Designing a nanobody against an MTTase N-terminal domain

The target is the MTTase N-terminal domain of tRNA-2-methylthio-N(6)-dimethylallyladenosine synthase from Chlorobium chlorochromatii. Its site consists of a strand, the adjoining loops and nearby helices, and mixes hydrophobic with charged side chains.

Target sequence: DAFYIHTFGCQMNQADSGIMTAILQNEGYVAASNEADAGIVLLNTCAVREHATERVGHLLQHLHGRKKRSKGRLLVGVTGCIPQYEREVLFKNYPVVDFLAGPDTYRSLPLLIKQVQQ

Starting nanobody: EVQLVESGGGLVQPGGSLRLSCAASGFTSSNYVMAWFRQAPGKEREGVSGILAGSPVTYYADSVKGRFTISSDNAKNTVYLQMNSLRPEDTAVYYCARTDGRIYLDLAPDAYDYWGKGTLVTVSS

Predicted starting complex, target first:
């Protein structure tokens, strides 16, 4: 299965995306060179910045269309330090989102992805 | 009526073990996360461990990894926390928490919708 990580924000988020990439690759997932080729898309965001939230929303709308065209085969997760208000907004307004995962849980991502795909 | 009831707390010496239980009733959701949190006097509530119910997906705070094991028994609607190699800094009221039908893996307490009343664990010589 191929994955792609959209990374929003600072150098800490870039480092976390590297960690998640290594975790997934160690479990046999393949990093896609572009998002269109991935069946697993992660949005790594720290929604403390207002403009990152708008970019995340636009991307989620795009992924919603992709998921509908693929008849639900696309898996979408949002990772990072997301305040509670924005988490509830994400689940309420963006049904494309299959799960959320905080930074202390990234080592569980391979099993989580496998569980959600079933 | 939804309820989460913790049990198994008590007094134990350093290096000892305890097993906490959280019995859930009144819930109808099929996809949910159960987690254990703890709060020591004068400190903020902190995440300990969580499990996506009915699956092998578990996670742990660094401070307890290797010493604590979370598990579930879906037939009994119960989640367990096996605590080994206990230390005085593990002394706290331990709370069971549950999400409202959403898959949300996090150690942050505001991620959880339902809470038990807690069970006291004291680790003292």
């Amino acid at each position: 299965d191929a994955f792609y990580i959209h990374t929003f924000g600072c150098q800490m988020n870039q480092a976390d995306s590297g960690i998640m990439t290594a975790i997934l690759q160690n479990e046999g997932y393949v990093a896609a060179s572009n998002e269109a080729d991935a069946g697993i898309v992660l949005l790594n965001t720290c929604a403390v910045r207002e403009h990152a939230t708008e970019r995340v929303g636009h991307l989620l709308q795009h992924l919603h269309g992709r998921k509908k065209r693929s008849k639900g085969r696309l898996l979408v997760g949002v990772t990072g330090c997301i305040p509670q208000y924005e988490r509830e907004v994400l689940f309420k307004n963006y049904p494309v989102v299959d799960f959320l995962a905080g930074p202390d849980t990234y080592r569980s991502l391979p099993l989580l992805i496998k569980q959600v795909q079933q | 009526e939804v309820q989460l009831v913790e049990s198994g707390g008590g007094l134990v010496q350093p290096g000892g073990s305890l097993r906490l239980s959280c019995a859930a009733s009144g819930f109808t959701s099929s996809n949910y996360v159960m987690a254990w949190f703890r709060q020591a006097p004068g400190k903020e509530r902190e995440g300990v461990s969580g499990i996506l119910a009915g699956s092998p997906v578990t996670y742990y705070a660094d401070s307890v990894k290797g010493r604590f094991t979370i598990s579930s028994d879906n037939a009994k609607n119960t989640v367990y926390l096996q605590m080994n190699s206990l230390r005085p800094e593990d002394t706290a009221v331990y709370y069971c928490a549950r999400t409202d039908g959403r898959i949300y893996l996090d150690l942050a307490p505001d991620a959880y919708d339902y809470w038990g009343k807690g069970t006291l664990v004291t680790v003292s010589s």

Numbering runs sequentially along each chain, not by an antibody scheme. All structures and binding outcomes here are computed predictions, with no experimental measurements behind them. Each round alters the template, meaning the best design so far.

Problem 1. What do Y59S in CDR2 and D110H in CDR3 do together?

Solution. Predicted affinity is much lower, and the template stays. Binder Y59 rests on target T105, while binder D110 touches target Q84 and forms a salt bridge with R87. The substitutions remove a ring and a negative charge, and no reliable pose emerges. This round cannot separate their effects.

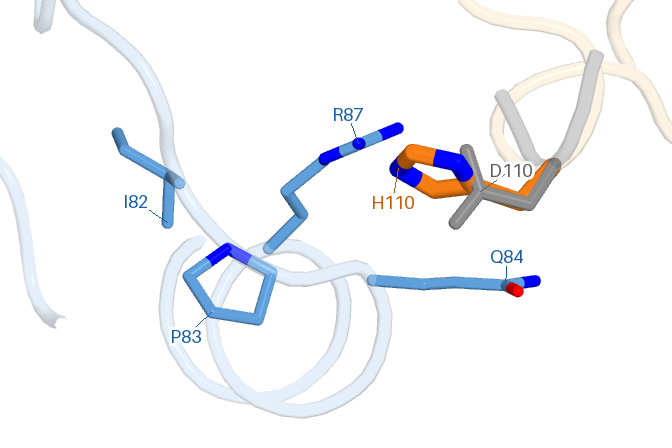
D110H, laid onto the earlier pose, near target I82, P83, Q84 and R87, with the old side chain gray, the new one orange and target residues blue. In every panel, a dashed line is a polar contact in that particular model; the text follows the consensus of the predictions, so the two can differ.

Problem 2. How does the pair T58E in CDR2 and I103N in CDR3 fare?

Solution. It is predicted to be harmful and is dropped. Both positions keep their backbone hydrogen bonds, to target S108 and L100 respectively. Binder N103 still touches target F99, reaches V116 and bonds to the D98 backbone. A polar amide may suit these hydrophobic neighbours less than isoleucine does, though T58E could also be responsible.

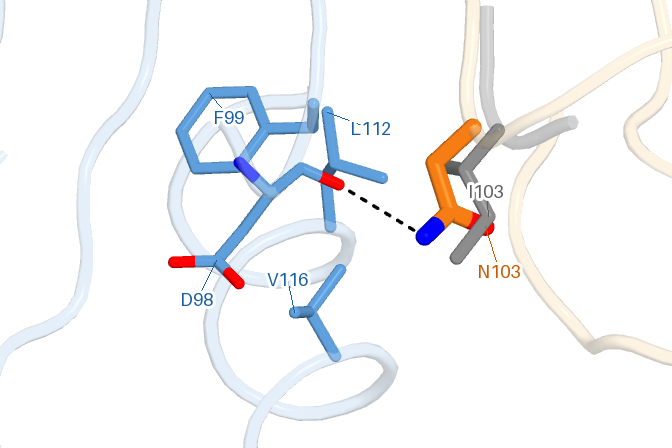
I103N beside target D98, F99, L112 and V116.

Problem 3. What follows from L52M in CDR2?

Solution. The substitution is predicted to destabilize the complex greatly, so leucine stays. The longer, more flexible methionine keeps leucine's contact with target Q115 and adds L112. Elsewhere, binder Y104 gains target F91 but loses its hydrogen bond to R87. These changes do not readily explain so large a loss.

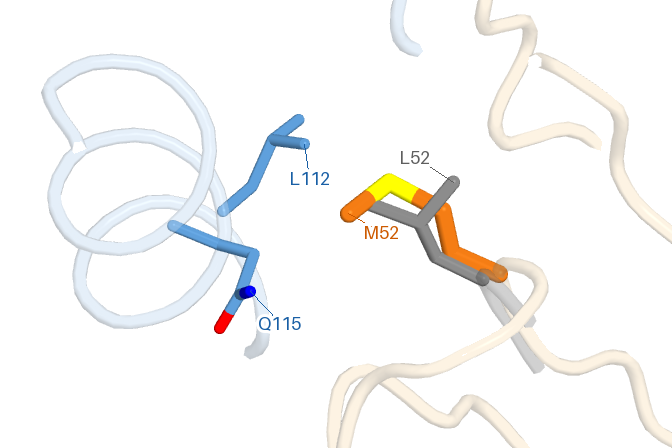
L52M with target L112 and Q115.

Problem 4. What is the effect of L107V in CDR3?

Solution. Predicted affinity is lower, and the template is unchanged. Either side chain lies against target D104, but binder L105 now loses target L112. The shorter, beta-branched valine may alter how the loop seats its neighbours.

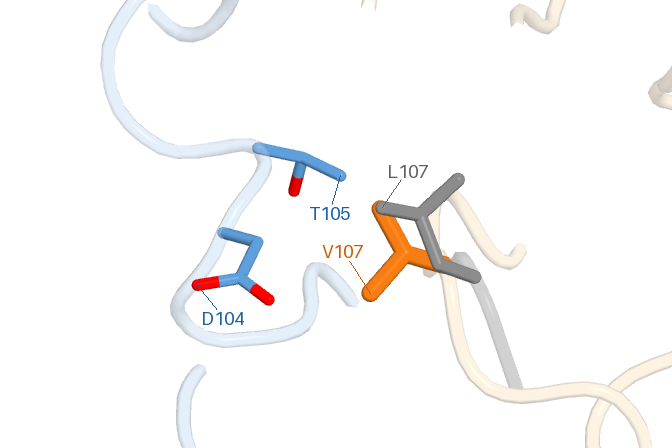
L107V near target D104 and T105.

Problem 5. How does the complex respond to D106W in CDR3?

Solution. Tryptophan is predicted to be very harmful and is discarded. The binder's aspartate only grazes target R87, G102 and T105, and the variant has no dependable pose. There may be too little room for a bulky indole.

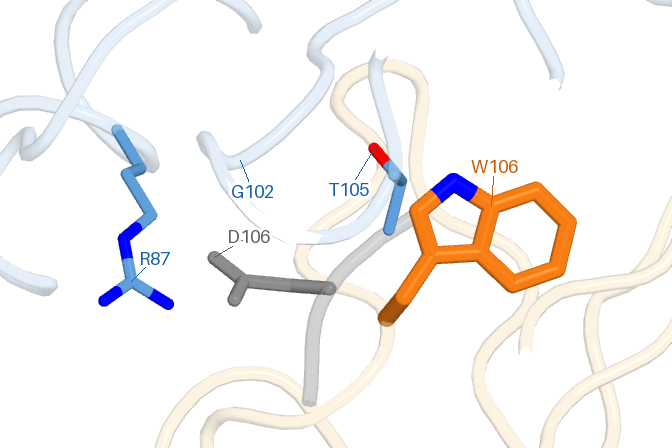
D106W, laid onto the earlier pose, with target R87, G102 and T105.

Problem 6. What about D106G at the same position?

Solution. Predicted affinity is higher, and this becomes the template. Glycine only brushes target T105. Binder L105 gains target A101, while binder Y104 loses its hydrogen bond to R87. Both shifts also occur in round 3, so they hardly explain the gain. Shedding a charged side chain that makes little contact may help the loop settle.

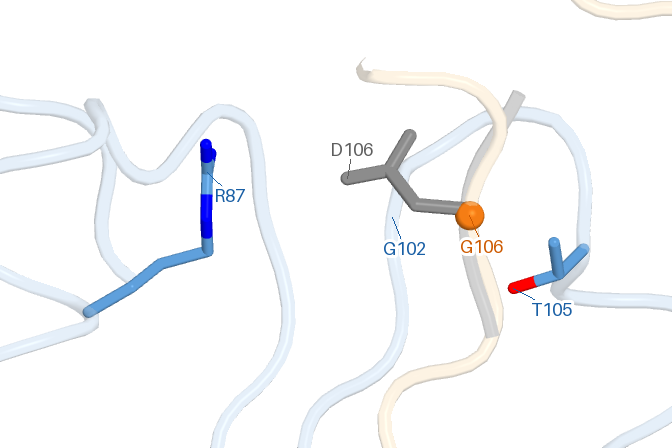
D106G with target R87, G102 and T105.

Problem 7. What comes of N31I in CDR1 with Y104V in CDR3?

Solution. The pair is predicted to stabilize the complex, and both are carried forward. Binder position 31 has no lasting target contact before or after. Binder V104 touches target R87, F91 and L100, as tyrosine does, so a compact hydrophobic group seems sufficient. The salt bridge to target R87 passes from binder D110 to D113, and contact with target Q115 passes from binder L52 to V57. Neither substitution can be credited alone.

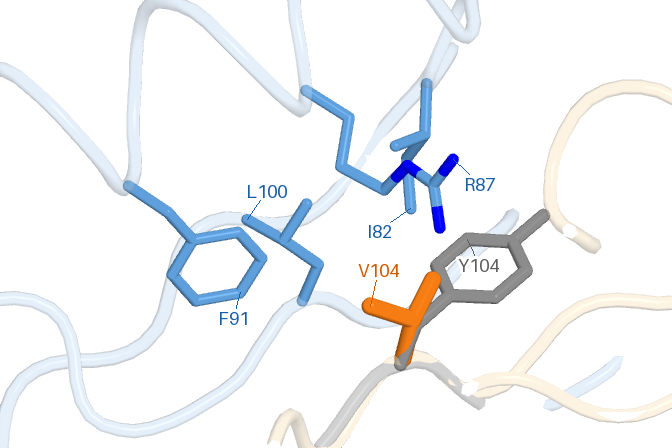
Y104V among target I82, R87, F91 and L100.

Problem 8. Where does Y59V in CDR2 lead?

Solution. It is predicted to be harmful, so tyrosine remains. Valine still meets target T105, and binder R102 gains a salt bridge with target E88, but binder L105 loses target L112. A broad ring may support this part of the interface better than a short branch.

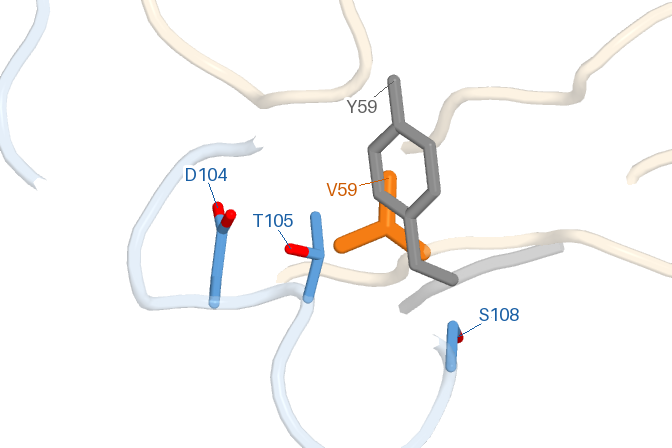
Y59V near target D104, T105 and S108.

Problem 9. How do T99I and G106S, both in CDR3, perform?

Solution. Together they are predicted to be helpful and enter the template. Binder I99, like the threonine before it, scarcely reaches target R87. Binder S106 skims target D104 as well as T105. The clearest gain is indirect, a salt bridge from binder R102 to target E88. That bridge also appears in round 8, so loop shape may matter too, and the credit cannot be divided.

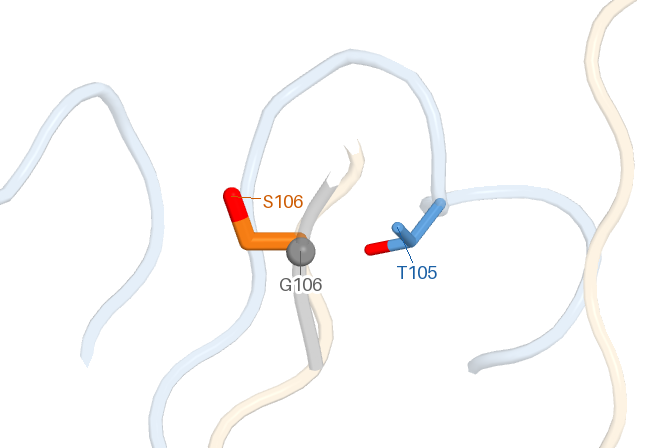
G106S beside target T105.

Problem 10. What happens with V104Y and S106D in CDR3?

Solution. Predicted affinity is far lower, and neither is kept. The pose shifts: binder Y104 leaves valine's partners, target R87, F91 and L100, and only grazes I82. Binder D106 has no steady contact, and binder A111 loses its backbone hydrogen bond to target R87. Both residues are present in the starting design, so their effect probably depends on the other substitutions now in place.

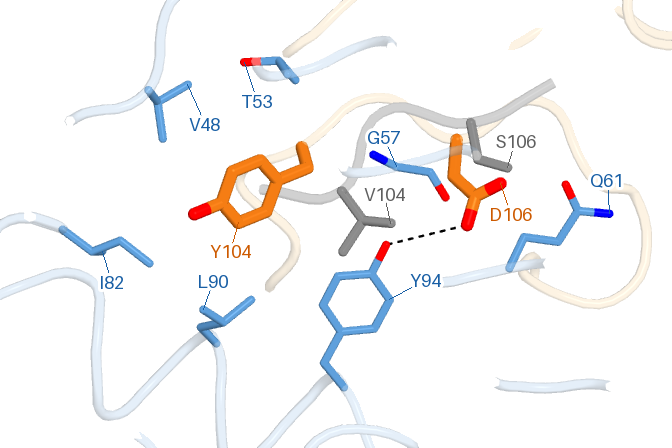
V104Y and S106D, with the old binder laid onto the new pose, and target V48, T53, G57, Q61, I82, L90 and Y94.

Problem 11. What does L105Y in CDR3 do?

Solution. It is predicted to destabilize the complex markedly, and leucine is retained. Tyrosine preserves the backbone hydrogen bonds with target L100 and G102, still touches T105 and L112, and adds A101. Binder P56, however, loses target L111. The larger ring may fit awkwardly and displace CDR2.

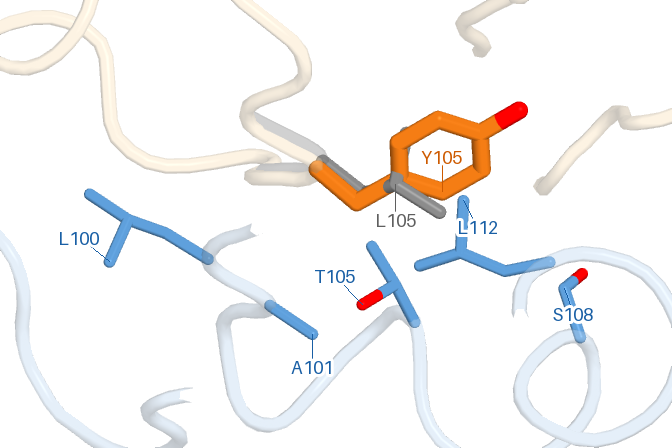
L105Y among target L100, A101, T105, S108 and L112.

Problem 12. What results from V104D with S106G in CDR3?

Solution. The combination is predicted to be harmful and is set aside. Binder D104 forms a salt bridge with target R87 and keeps L100, but gives up F91. Binder G106 brushes only target T105. Binder A111 trades its backbone hydrogen bond to target R87 for packing, and binder D113 approaches the like-charged target E88. Since glycine at 106 serves well in round 6, placing a charge on a hydrophobic patch is the likelier cause.

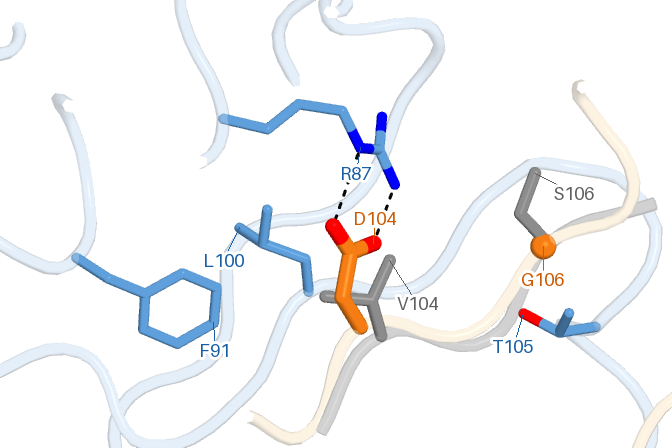
V104D and S106G with target R87, F91, L100 and T105.

Problem 13. How does D110H in CDR3 fare alone?

Solution. It is predicted to be harmless, with no clear gain, so the template stands. Binder D110 now makes a backbone hydrogen bond with target Q84. Histidine instead lies against P83 and Q84, while binder P56 loses target L111. This tolerance casts suspicion on Y59S in round 1, although there binder D110 still holds the salt bridge to target R87.

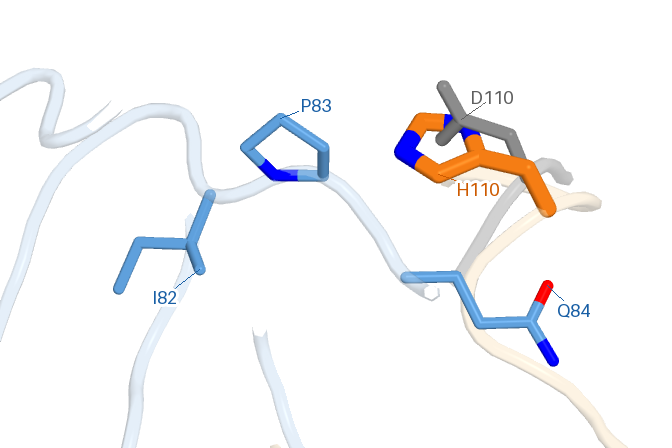
D110H near target I82, P83 and Q84.

Problem 14. What is the outcome of Y59L in CDR2?

Solution. Predicted affinity is sharply lower, and the substitution is rejected. The binder's tyrosine covers target T105, whereas the leucine variant yields no trustworthy pose. Taken with serine and valine, this suggests that the flat ring or its hydroxyl matters and hydrophobicity alone is insufficient.

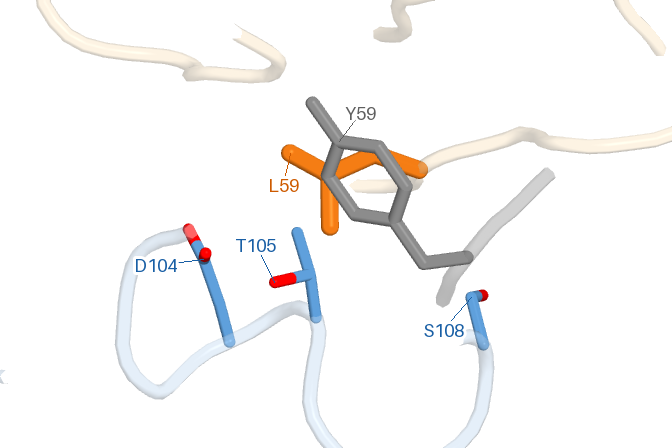
Y59L near target D104, T105 and S108.

Problem 15. What do I99L and L105F in CDR3 bring?

Solution. They are predicted to be strongly harmful and are not adopted. Binder position 99 loses its faint contact with target R87. Binder F105 keeps leucine's backbone bonds and packing and adds target S108. Binder K65 moves away from the like-charged target R107, but binder A111 loses its backbone hydrogen bond to target R87. As in round 11, a ring at binder position 105 may fit poorly, though I99L may contribute.

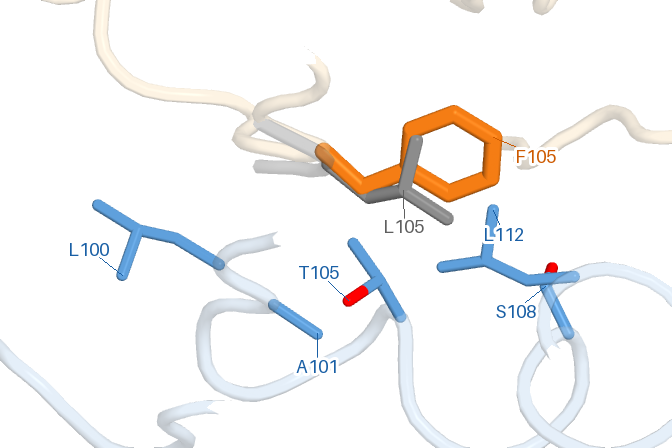
L105F among target L100, A101, T105, S108 and L112.

The best design is the template from round 9, carrying N31I, T99I, Y104V and D106S. Its modelled interface is confident, and its predicted affinity is much higher than that of the starting nanobody.

Final nanobody: EVQLVESGGGLVQPGGSLRLSCAASGFTSSIYVMAWFRQAPGKEREGVSGILAGSPVTYYADSVKGRFTISSDNAKNTVYLQMNSLRPEDTAVYYCARIDGRIVLSLAPDAYDYWGKGTLVTVSS

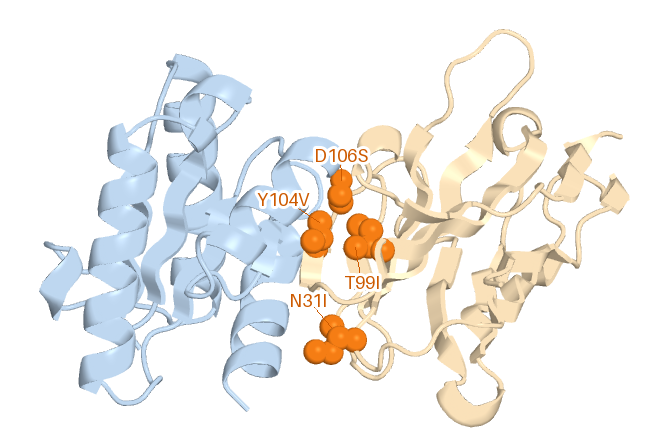
The final complex, with the target pale blue, the binder pale orange and side chains that differ from the start as orange spheres.

For this target, the predictions favor a CDR3 that runs along the strand, with binder I103 and L105 making backbone hydrogen bonds to target L100, and binder L105 also to G102. Their side chains and the one between are best kept aliphatic: binder I103 on target F99, binder V104 on target R87, F91 and L100, and binder L105 on target T105 and L112. Binder position 106 does best small and uncharged, and 107 as leucine against target D104.

In CDR2, the predictions favor leucine at 52 and tyrosine at 59 over target T105, with binder P56 and V57 covering target L111 and the binder T58 backbone bonding to target S108. Complementary charges complete the interface, pairing binder R102 with target E88 and binder D113 with target R87, while binder position 110 tolerates histidine.

The predictions argue against rings at binder position 105, bulk or negative charge at 106 and replacement of Y59, and more tentatively against polar side chains at 103 and 104. An added contact or salt bridge does not by itself raise predicted affinity.